User: The target is a SinR family protein from an unclassified Bradyrhizobium, possibly just one domain of it. How does the starting antibody Fv sit on it?

Target: MSRFIVATDDMTKDQERAFLEYLKENRVGWWHYLKNLWLVDTTRSAFTAAAIRDKLADEIAPGVNLLVFRIDGTTDWAGMGPDDEKRSMFRWLLHNWKDPT

Starting design: VH: EVQLVESGGGLVKPGGSLKLSCAASGFTDSDYWMSWVRQTPEKRLELVAHINPGGDFKYYPDTVKGRFTISRDNAKNTLYLQMSSLKSEDTAMYYCTRLTPFQFVFAYWGQGTTLTVSS VL: DIVMTQSHKFMSTSVGDRVSITCKASQDVDYALAWYQQRPGQSPKLLIYSDFLRFTGVPDRFTGSGSGTDFTFTISSVQAEDLAVYYCQQNFELPFTFGGGTKLEIK

Predicted starting complex, target first:
């Protein structure tokens, strides 16, 4: 299981959609509640931070500044945002980014 | 490959109770959200209950809250819907669904089981 | 609750035609819009999710477009087996809600 944080400058709607197609084609889950931050969770494909950077920089969003981190194991996190029964910024994180064991 | 099979539907009088079951097969882990979705005679689709993989988060729309209880037995790969205080408005085809893990869409549906609430 | 509105309950078309079905959400549901097909006597089947992504095994003739509150489902060349009711659905917030459905009739 590999997890990534993808931080970007603003992308266009078309660039975001191209990124979503890339993630879908590689059977990768995503979290995108923050405009410039994506969390990527893959249990089905071997990704690297460099591969994600190259796809974004070379094909999807040339000229957009970005940084990709790979996260190993459990990582402490805290957030502020919508968190109620109907909608939760954190529900996906609690399910997908909790202890991998 | 993935199969969901509902059972337990039938004819019930108003105020009655009934428990639906859904047997799941074709996958080996319990790390999926599941739901019950019903289709009324008017062909409207409505979420009825929603449960996380661990069974500790459950959601019910106001129309059924307090009357319906979703549960799951992951050892048996079985989803349940306990219904009580049934009303004629609960008459529908009840589908068991399994959601995709990342985007909460209803990717897999059973064939449904029919509940009729009539005096 | 988010209300999903499909303004056309019925649409008639012919094999080979292009047809578009619309769906309007009562608030923005960007990246949280799905389309389902229900053929007569069958369970609903997921076709499109996240506004435009085709689910596994779904033919290319089925496409989703739009964003925000206004969404369109298009069949580029209708085939006889496309006789079905088509539903939009939002998964932006609970309860996940469906449109009323649009029945596609093949003449």
């Amino acid at each position: 299981m590999s997890r990534f944080i993808v931080a970007t400058d603003d992308m266009t709607k078309d660039q975001e959609r191209a990124f979503l197609e890339y993630l879908k084609e590689n059977r990768v889950g995503w979290w995108h509640y923050l405009k410039n931050l994506w969390l990527v969770d893959t249990t089905r494909s071997a990704f690297t931070a460099a591969a994600i950077r190259d796809k974004l920089a070379d094909e999807i969003a040339p000229g957009v500044n970005l940084l990709v981190f790979r996260i190993d194991g459990t990582t402490d996190w805290a957030g502020m945002g919508p968190d109620d029964e109907k909608r939760s910024m954190f529900r996906w994180l609690l399910h997908n980014w909790k202890d991998p064991t | 490959e993935v199969q969901l099979v509902e059972s337990g539907g039938g004819l019930v009088k108003p105020g009655g109770s009934l428990k639906l079951s859904c047997a799941a097969s074709g996958f080996t882990d319990s790390d999926y959200w599941m739901s019950w979705v019903r289709q009324t005679p008017e062909k409207r689709l409505e979420l009825v209950a929603h449960i996380n993989p661990g069974g500790d988060f459950k959601y019910y729309p106001d129309t059924v809250k307090g009357r319906f209880t979703i549960s799951r037995d992951n050892a048996k790969n079985t989803l349940y819907l306990q219904m009580s205080s049934l009303k004629s408005e609960d008459t529908a085809m009840y589908y068991c669904t399994r959601l995709t893990p990342f985007q909460f869409v209803f990717a897999y549906w059973g064939q449904g089981t029919t509940l009729t609430v009539s005096s | 609750d988010i209300v999903m509105t499909q303004s056309h309950k019925f649409m008639s078309t012919s094999v080979g035609d292009r047809v578009s079905i619309t769906c309007k959400a009562s608030q923005d549901v960007d990246y949280a819009l799905a389309w389902y097909q229900q053929r007569p006597g069958q369970s609903p089947k997921l076709l499109i999710y996240s506004d435009f992504l085709r689910f596994t095994g779904v033919p290319d003739r089925f496409t989703g477009s739009g964003s925000g509150t206004d969404f369109t489902f298009t069949i580029s060349s209708v085939q006889a087996e496309d006789l079905a009711v088509y539903y939009c659905q939002q998964n932006f917030e609970l309860p996940f809600t469906f449109g009323g459905g649009t029945k596609l009739e093949i003449k």

Reply: Every structure and binding change here is computed from modelled interfaces, not measured. Numbering is sequential along each chain.

Heavy-chain CDR-H1 and CDR-H2 lie against the target helix bearing Arg91 and His95, while CDR-H3 reaches strand residues Gly29, Trp30 and Asp41. Light-chain CDR-L1 and CDR-L2 cover the helix from Lys13 to Lys24, and CDR-L3 meets the loop at Lys86 and Arg87.

User: Light-chain Ser50, in CDR-L2, grazes target Trp30. Is Ser50→Ala a good or bad idea for binding?

Reply: A good idea: predicted affinity rises. Ala50 packs against Trp30, probably because a methyl group suits the indole ring better than a polar hydroxyl does. This candidate becomes the baseline.

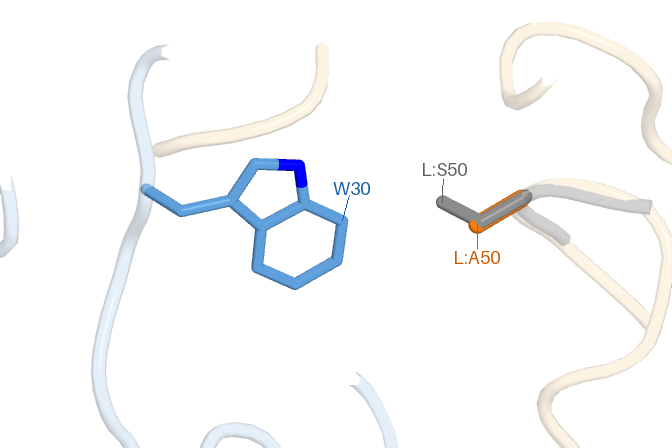
Light-chain Ser50→Ala beside target Trp30, with the old side chain gray, the new one orange and target residues blue. Throughout, dashed lines are the polar contacts of just the one model drawn; the text follows the consensus of the predictions, so the two can differ.

User: Heavy-chain Asn52, in CDR-H2, rests against target His95 and hydrogen-bonds to it. With Asn52→Ser, would binding get stronger?

Reply: Yes, the model predicts it would. Ser52 keeps the packing without the hydrogen bond, so a smaller residue may fit better against this helix. The substitution joins the baseline.

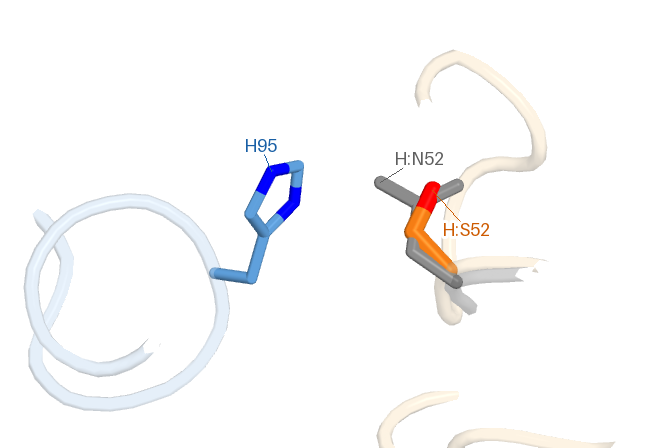
Heavy-chain Asn52→Ser beside target His95.

User: Heavy-chain Tyr59, in CDR-H2, leans on target Glu85. Does Tyr59→Arg strengthen or weaken the complex?

Reply: It weakens the modelled complex, so Tyr59 stays. Arg59 still lies against Glu85 but forms no salt bridge despite the opposite charge. A flat ring probably supports this loop better than a flexible chain.

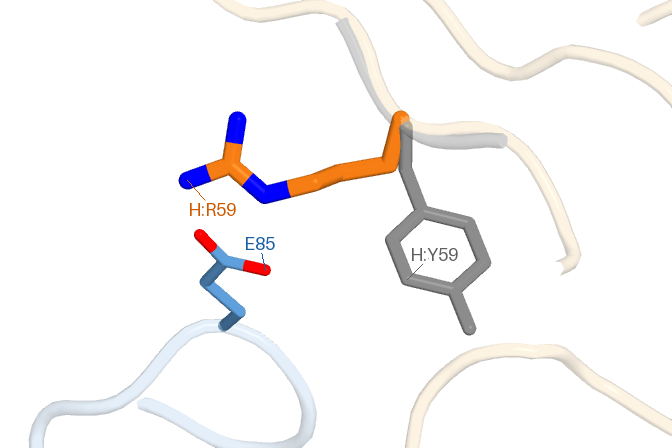
Heavy-chain Tyr59→Arg beside target Glu85.

User: Heavy-chain Phe102, in CDR-H3, contacts target Gly29, Asp41 and Trp92. Light-chain Tyr31, in CDR-L1, touches Lys13 and Leu20 and hydrogen-bonds to Glu16, while light-chain framework Tyr49 brushes Lys24 and Trp30. Are Phe102→Leu, Tyr31→Phe and Tyr49→Pro together a good idea?

Reply: A bad idea: predicted binding drops sharply, and the baseline stands. The model cannot place this candidate reliably, so its contacts are unknown. Phenylalanine lacks the hydroxyl to bond with Glu16, and proline could distort the framework, but no single substitution can be blamed.

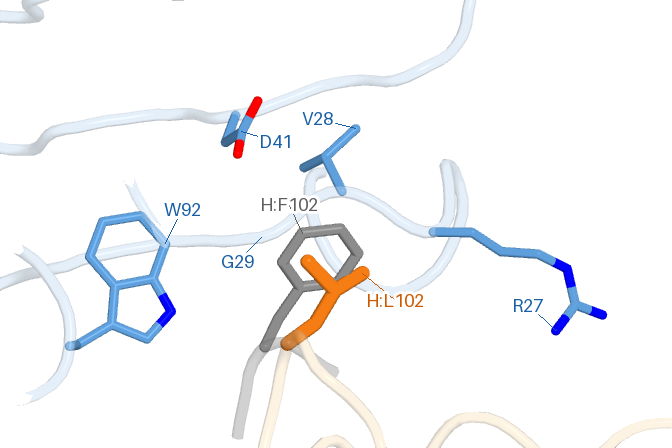
Heavy-chain Phe102→Leu, with target Arg27, Val28, Gly29, Asp41 and Trp92.

User: If the binder carried only heavy-chain Phe102→Arg, replacing that ring against Gly29, Asp41 and Trp92, would binding get stronger?

Reply: No, predicted binding stays about the same, and Phe102 remains. Arg102 still contacts Gly29 and Trp92 and forms a salt bridge with Asp41. The cost of pulling charged groups out of water may offset that gain.

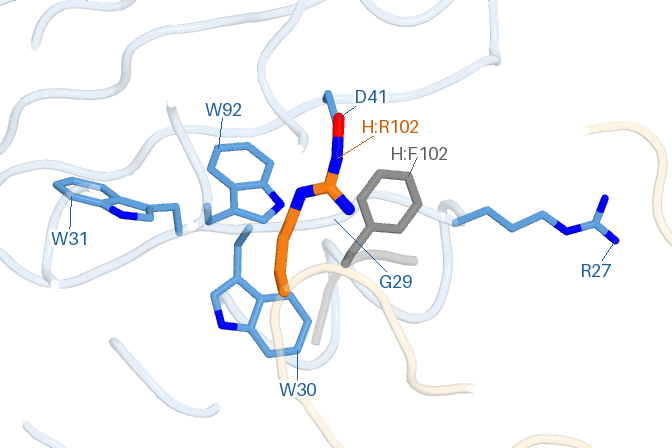
Heavy-chain Phe102→Arg among target residues including Gly29, Asp41 and Trp92.

User: Heavy-chain Gln103, in CDR-H3, packs against target Trp30 and hydrogen-bonds to its backbone. Does Gln103→Asn strengthen or weaken the complex?

Reply: Neither, by prediction, so the baseline is unchanged. The shorter Asn103 keeps the packing but loses the hydrogen bond, suggesting that the bond contributes little.

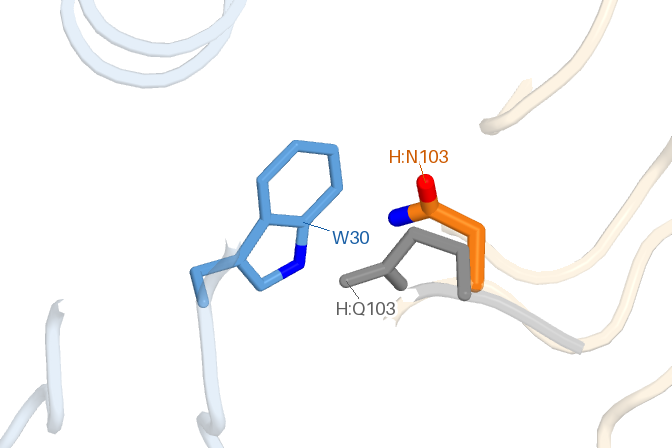
Heavy-chain Gln103→Asn beside target Trp30.

User: Light-chain Leu94, in CDR-L3, lies against target Lys86, and their backbones share a hydrogen bond. Leu94→Thr: good idea or bad?

Reply: Bad; computed affinity falls, and Leu94 stays. Thr94 keeps the backbone bond and adds hydrogen bonds to the backbone of Glu85 and Lys86, but loses the packing. Nonpolar contact with the lysine seems worth more than those extra bonds.

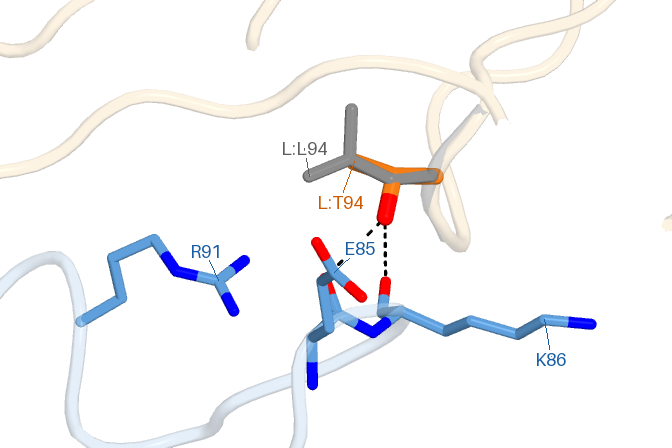
Light-chain Leu94→Thr, with target Glu85, Lys86 and Arg91.

User: Light-chain Asp51, in CDR-L2, only skims target Arg17. Would Asp51→Asn make binding stronger?

Reply: No, it is expected to weaken, so Asp51 stays. Asn51 has no stable target contact, although light-chain Tyr31 gains packing against Glu16. The aspartate's negative charge may attract Arg17 even without a close salt bridge.

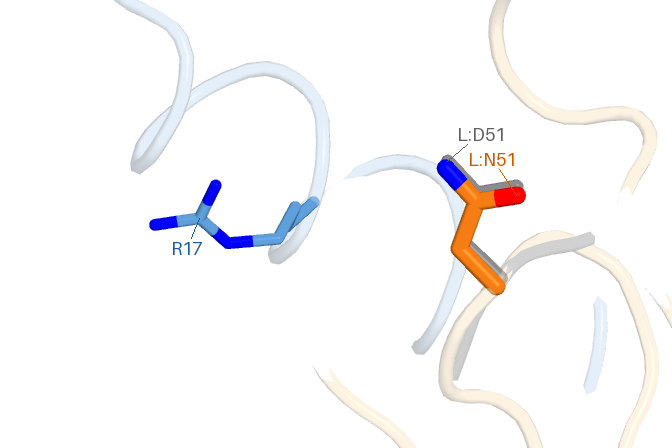
Light-chain Asp51→Asn near target Arg17.

User: Heavy-chain Asp56, in CDR-H2, makes glancing contact with target His95. Does Asp56→Tyr strengthen or weaken the complex?

Reply: It weakens it in the model and is not kept. Tyr56 hardly reaches His95 either, so the contacts don't explain the loss.

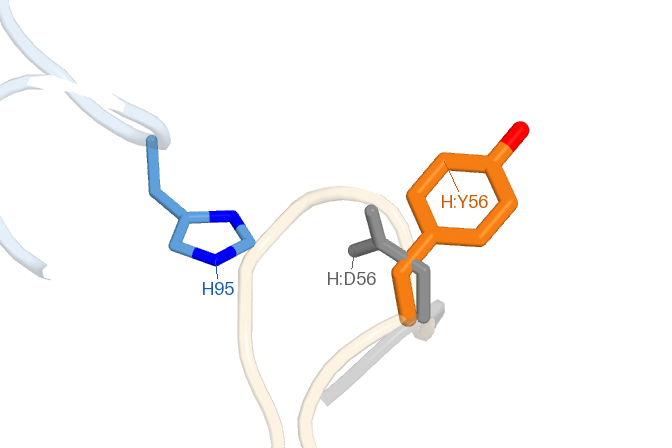
Heavy-chain Asp56→Tyr near target His95.

User: Heavy-chain Gln103 still packs and bonds at target Trp30. Light-chain Asp30, in CDR-L1, forms a salt bridge with Lys13, and light-chain Glu93, in CDR-L3, grazes Lys86 and Arg87. Is combining Gln103→Asn, Asp30→Asn and Glu93→Trp a good or bad idea?

Reply: Good: predicted affinity rises, and all three enter the baseline. Trp93 nestles against target Tyr33, Pro82, Arg87, Ser88 and Met89. Asn30 trades its salt bridge for a hydrogen bond to the His32 backbone, and Asn103 keeps only its Trp30 packing.

Elsewhere, heavy-chain Asp31 gains a salt bridge with Lys98, heavy-chain Tyr59 reaches Lys86, and light-chain Tyr31 packs against Glu16. Heavy-chain Phe102 loses Asp41, and light-chain Phe92 loses Arg87.

A broad indole covering those loops is a plausible source of the gain. Gln103→Asn was neutral alone, but the two light-chain substitutions cannot be separated.

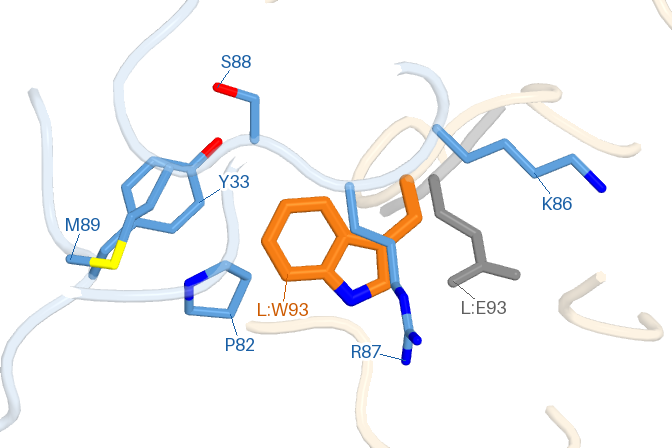
Light-chain Glu93→Trp among target Tyr33, Pro82, Lys86, Arg87, Ser88 and Met89.

User: Heavy-chain Phe102 now rests on target Gly29. With Phe102→Met, would binding get stronger?

Reply: No, modelled binding holds steady, and Phe102 is retained. Met102 contacts both Gly29 and Trp30. Since arginine was also neutral, this spot seems to accept long side chains of quite different chemistry.

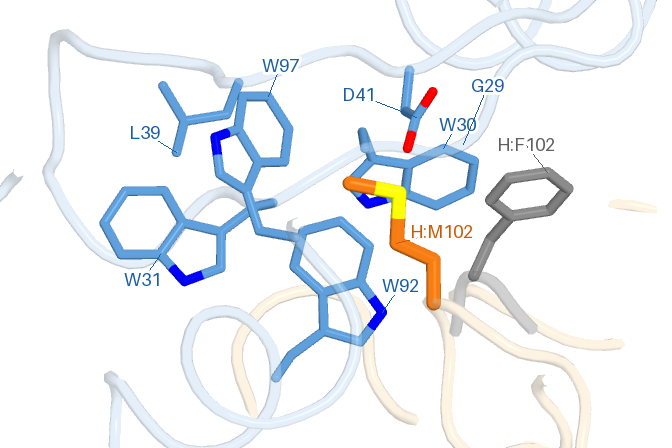
Heavy-chain Phe102→Met among target residues including Gly29, Trp30 and Trp92.

User: Heavy-chain Phe104, in CDR-H3, packs against target Trp92. Light-chain Tyr31 bonds to Glu16 and touches it and Leu20, while light-chain Phe52, in CDR-L2, covers Arg17 and Leu20. Do Phe104→His, Tyr31→Trp and Phe52→Trp strengthen or weaken the complex?

Reply: They weaken it greatly, by prediction, and none is kept. His104 only brushes Trp92 and Asn96, and Trp52 holds Arg17 but loses Leu20. Trp31 retains the tyrosine's contacts and adds Arg17. Heavy-chain Asp56 gains a hydrogen bond to His95, while the Lys98 salt bridge disappears. Lost nonpolar packing, or two indoles crowding one helix, could be responsible, but the effects are entangled.

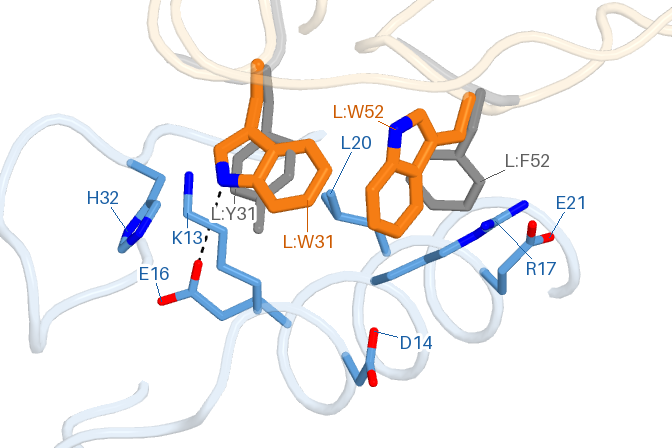
Light-chain Tyr31→Trp and Phe52→Trp, with target residues including Glu16, Arg17 and Leu20.

User: Heavy-chain Phe57, in CDR-H2, lies against target Arg91, and heavy-chain Tyr59 against Glu85 and Lys86. Light-chain Tyr31 holds Glu16 and Leu20. Phe57→Thr, Tyr59→Leu and Tyr31→Leu together: good idea or bad?

Reply: Bad; predicted binding falls steeply, so the baseline stands. Thr57 leaves Arg91 and just skims His95, Leu59 scarcely meets Glu85, and Leu31 keeps only Leu20. In the heavy chain, Asp62 gains a salt bridge with Lys86 and Phe104 reaches Arg91, but Trp33 loses its hydrogen bond to Asn96 and Ser52 leaves His95. Removing three rings probably costs too much contact surface, though each one's share is unknown.

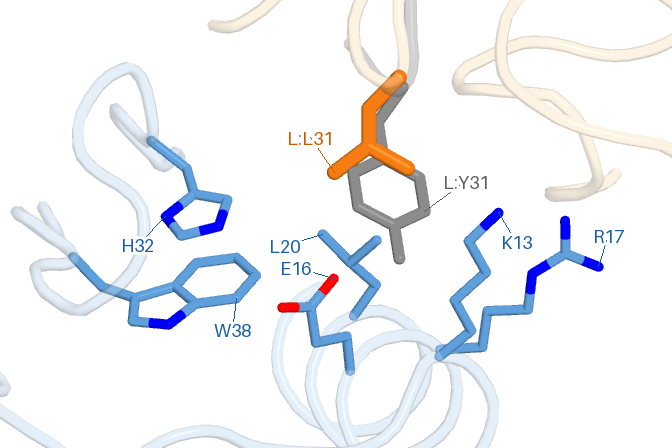
Light-chain Tyr31→Leu, with target residues including Glu16 and Leu20.

User: Heavy-chain Asp56 still just grazes target His95. Would Asp56→Thr make binding stronger?

Reply: No, it is predicted to stay about the same, and Asp56 remains. Thr56 makes similarly faint contact. The charge looks dispensable, so the earlier loss with tyrosine may reflect its bulk.

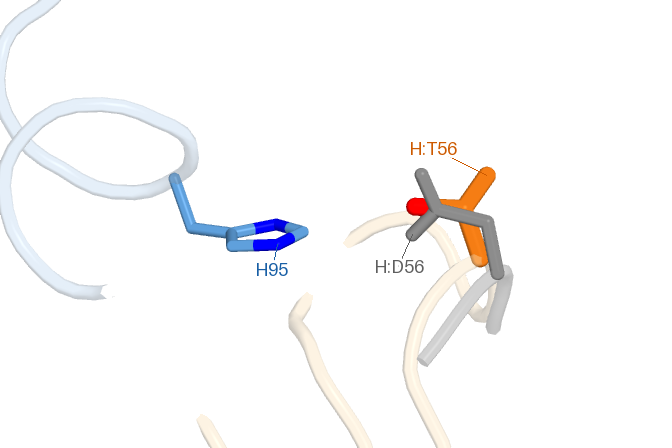
Heavy-chain Asp56→Thr near target His95.

User: Light-chain Phe92, in CDR-L3, now packs against target Tyr33. Does Phe92→Trp strengthen or weaken the complex?

Reply: Neither, in the model, so Phe92 stays. Trp92 meets the same tyrosine and finds no new partner, suggesting that the smaller ring is enough.

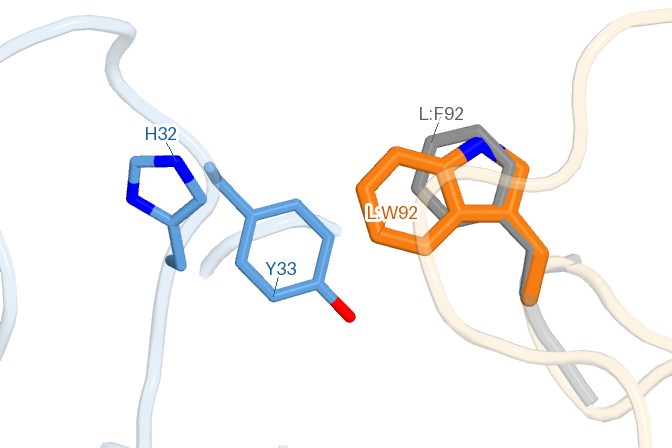
Light-chain Phe92→Trp beside target His32 and Tyr33.

User: Which design comes out best overall?

Reply: The one with heavy-chain Asn52→Ser and Gln103→Asn, and light-chain Asp30→Asn, Ser50→Ala and Glu93→Trp. It is predicted to bind far better than the start, with a confidently modelled interface.

Final design: VH: EVQLVESGGGLVKPGGSLKLSCAASGFTDSDYWMSWVRQTPEKRLELVAHISPGGDFKYYPDTVKGRFTISRDNAKNTLYLQMSSLKSEDTAMYYCTRLTPFNFVFAYWGQGTTLTVSS VL: DIVMTQSHKFMSTSVGDRVSITCKASQDVNYALAWYQQRPGQSPKLLIYADFLRFTGVPDRFTGSGSGTDFTFTISSVQAEDLAVYYCQQNFWLPFTFGGGTKLEIK

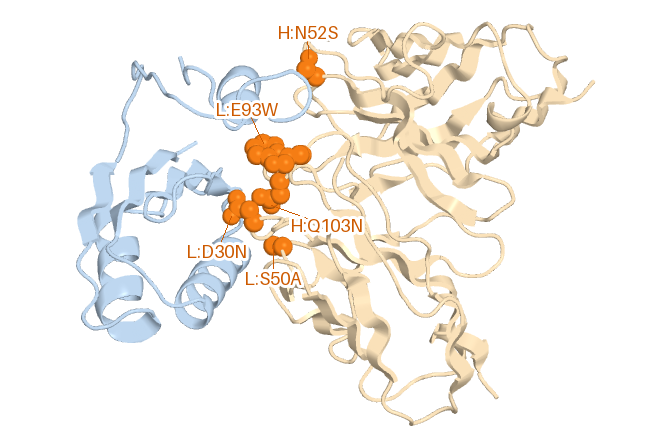
The whole final complex, with the target pale blue, the binder pale orange and side chains that differ from the start as orange spheres.

User: What does this target want from a binder?

Reply: The predictions favor close packing, much of it aromatic. Along the target's Glu16 to Lys24 helix, they favor keeping light-chain Tyr31, Phe52 and Leu53, with a negative charge at light-chain 51 near Arg17. Around target Arg91, Trp92 and His95, the best design uses heavy-chain Trp33, Phe57 and Phe104. Most of these rings were replaced only in groups, and Trp33 and Leu53 never, so their individual worth is uncertain.

Small residues are favored at light-chain 50, against Trp30, and heavy-chain 52, against His95. The target's Glu85 to Met89 loop is best served by heavy-chain Tyr59 and nonpolar light-chain Leu94, and probably by a large ring at light-chain 93. Heavy-chain 102 and 103 and light-chain 92 tolerate the single substitutions tried.

The predictions argue against tyrosine at heavy-chain 56, arginine at heavy-chain 59 and replacing several interface rings at once. They also caution against giving up packing for extra hydrogen bonds, or assuming that a new salt bridge will help.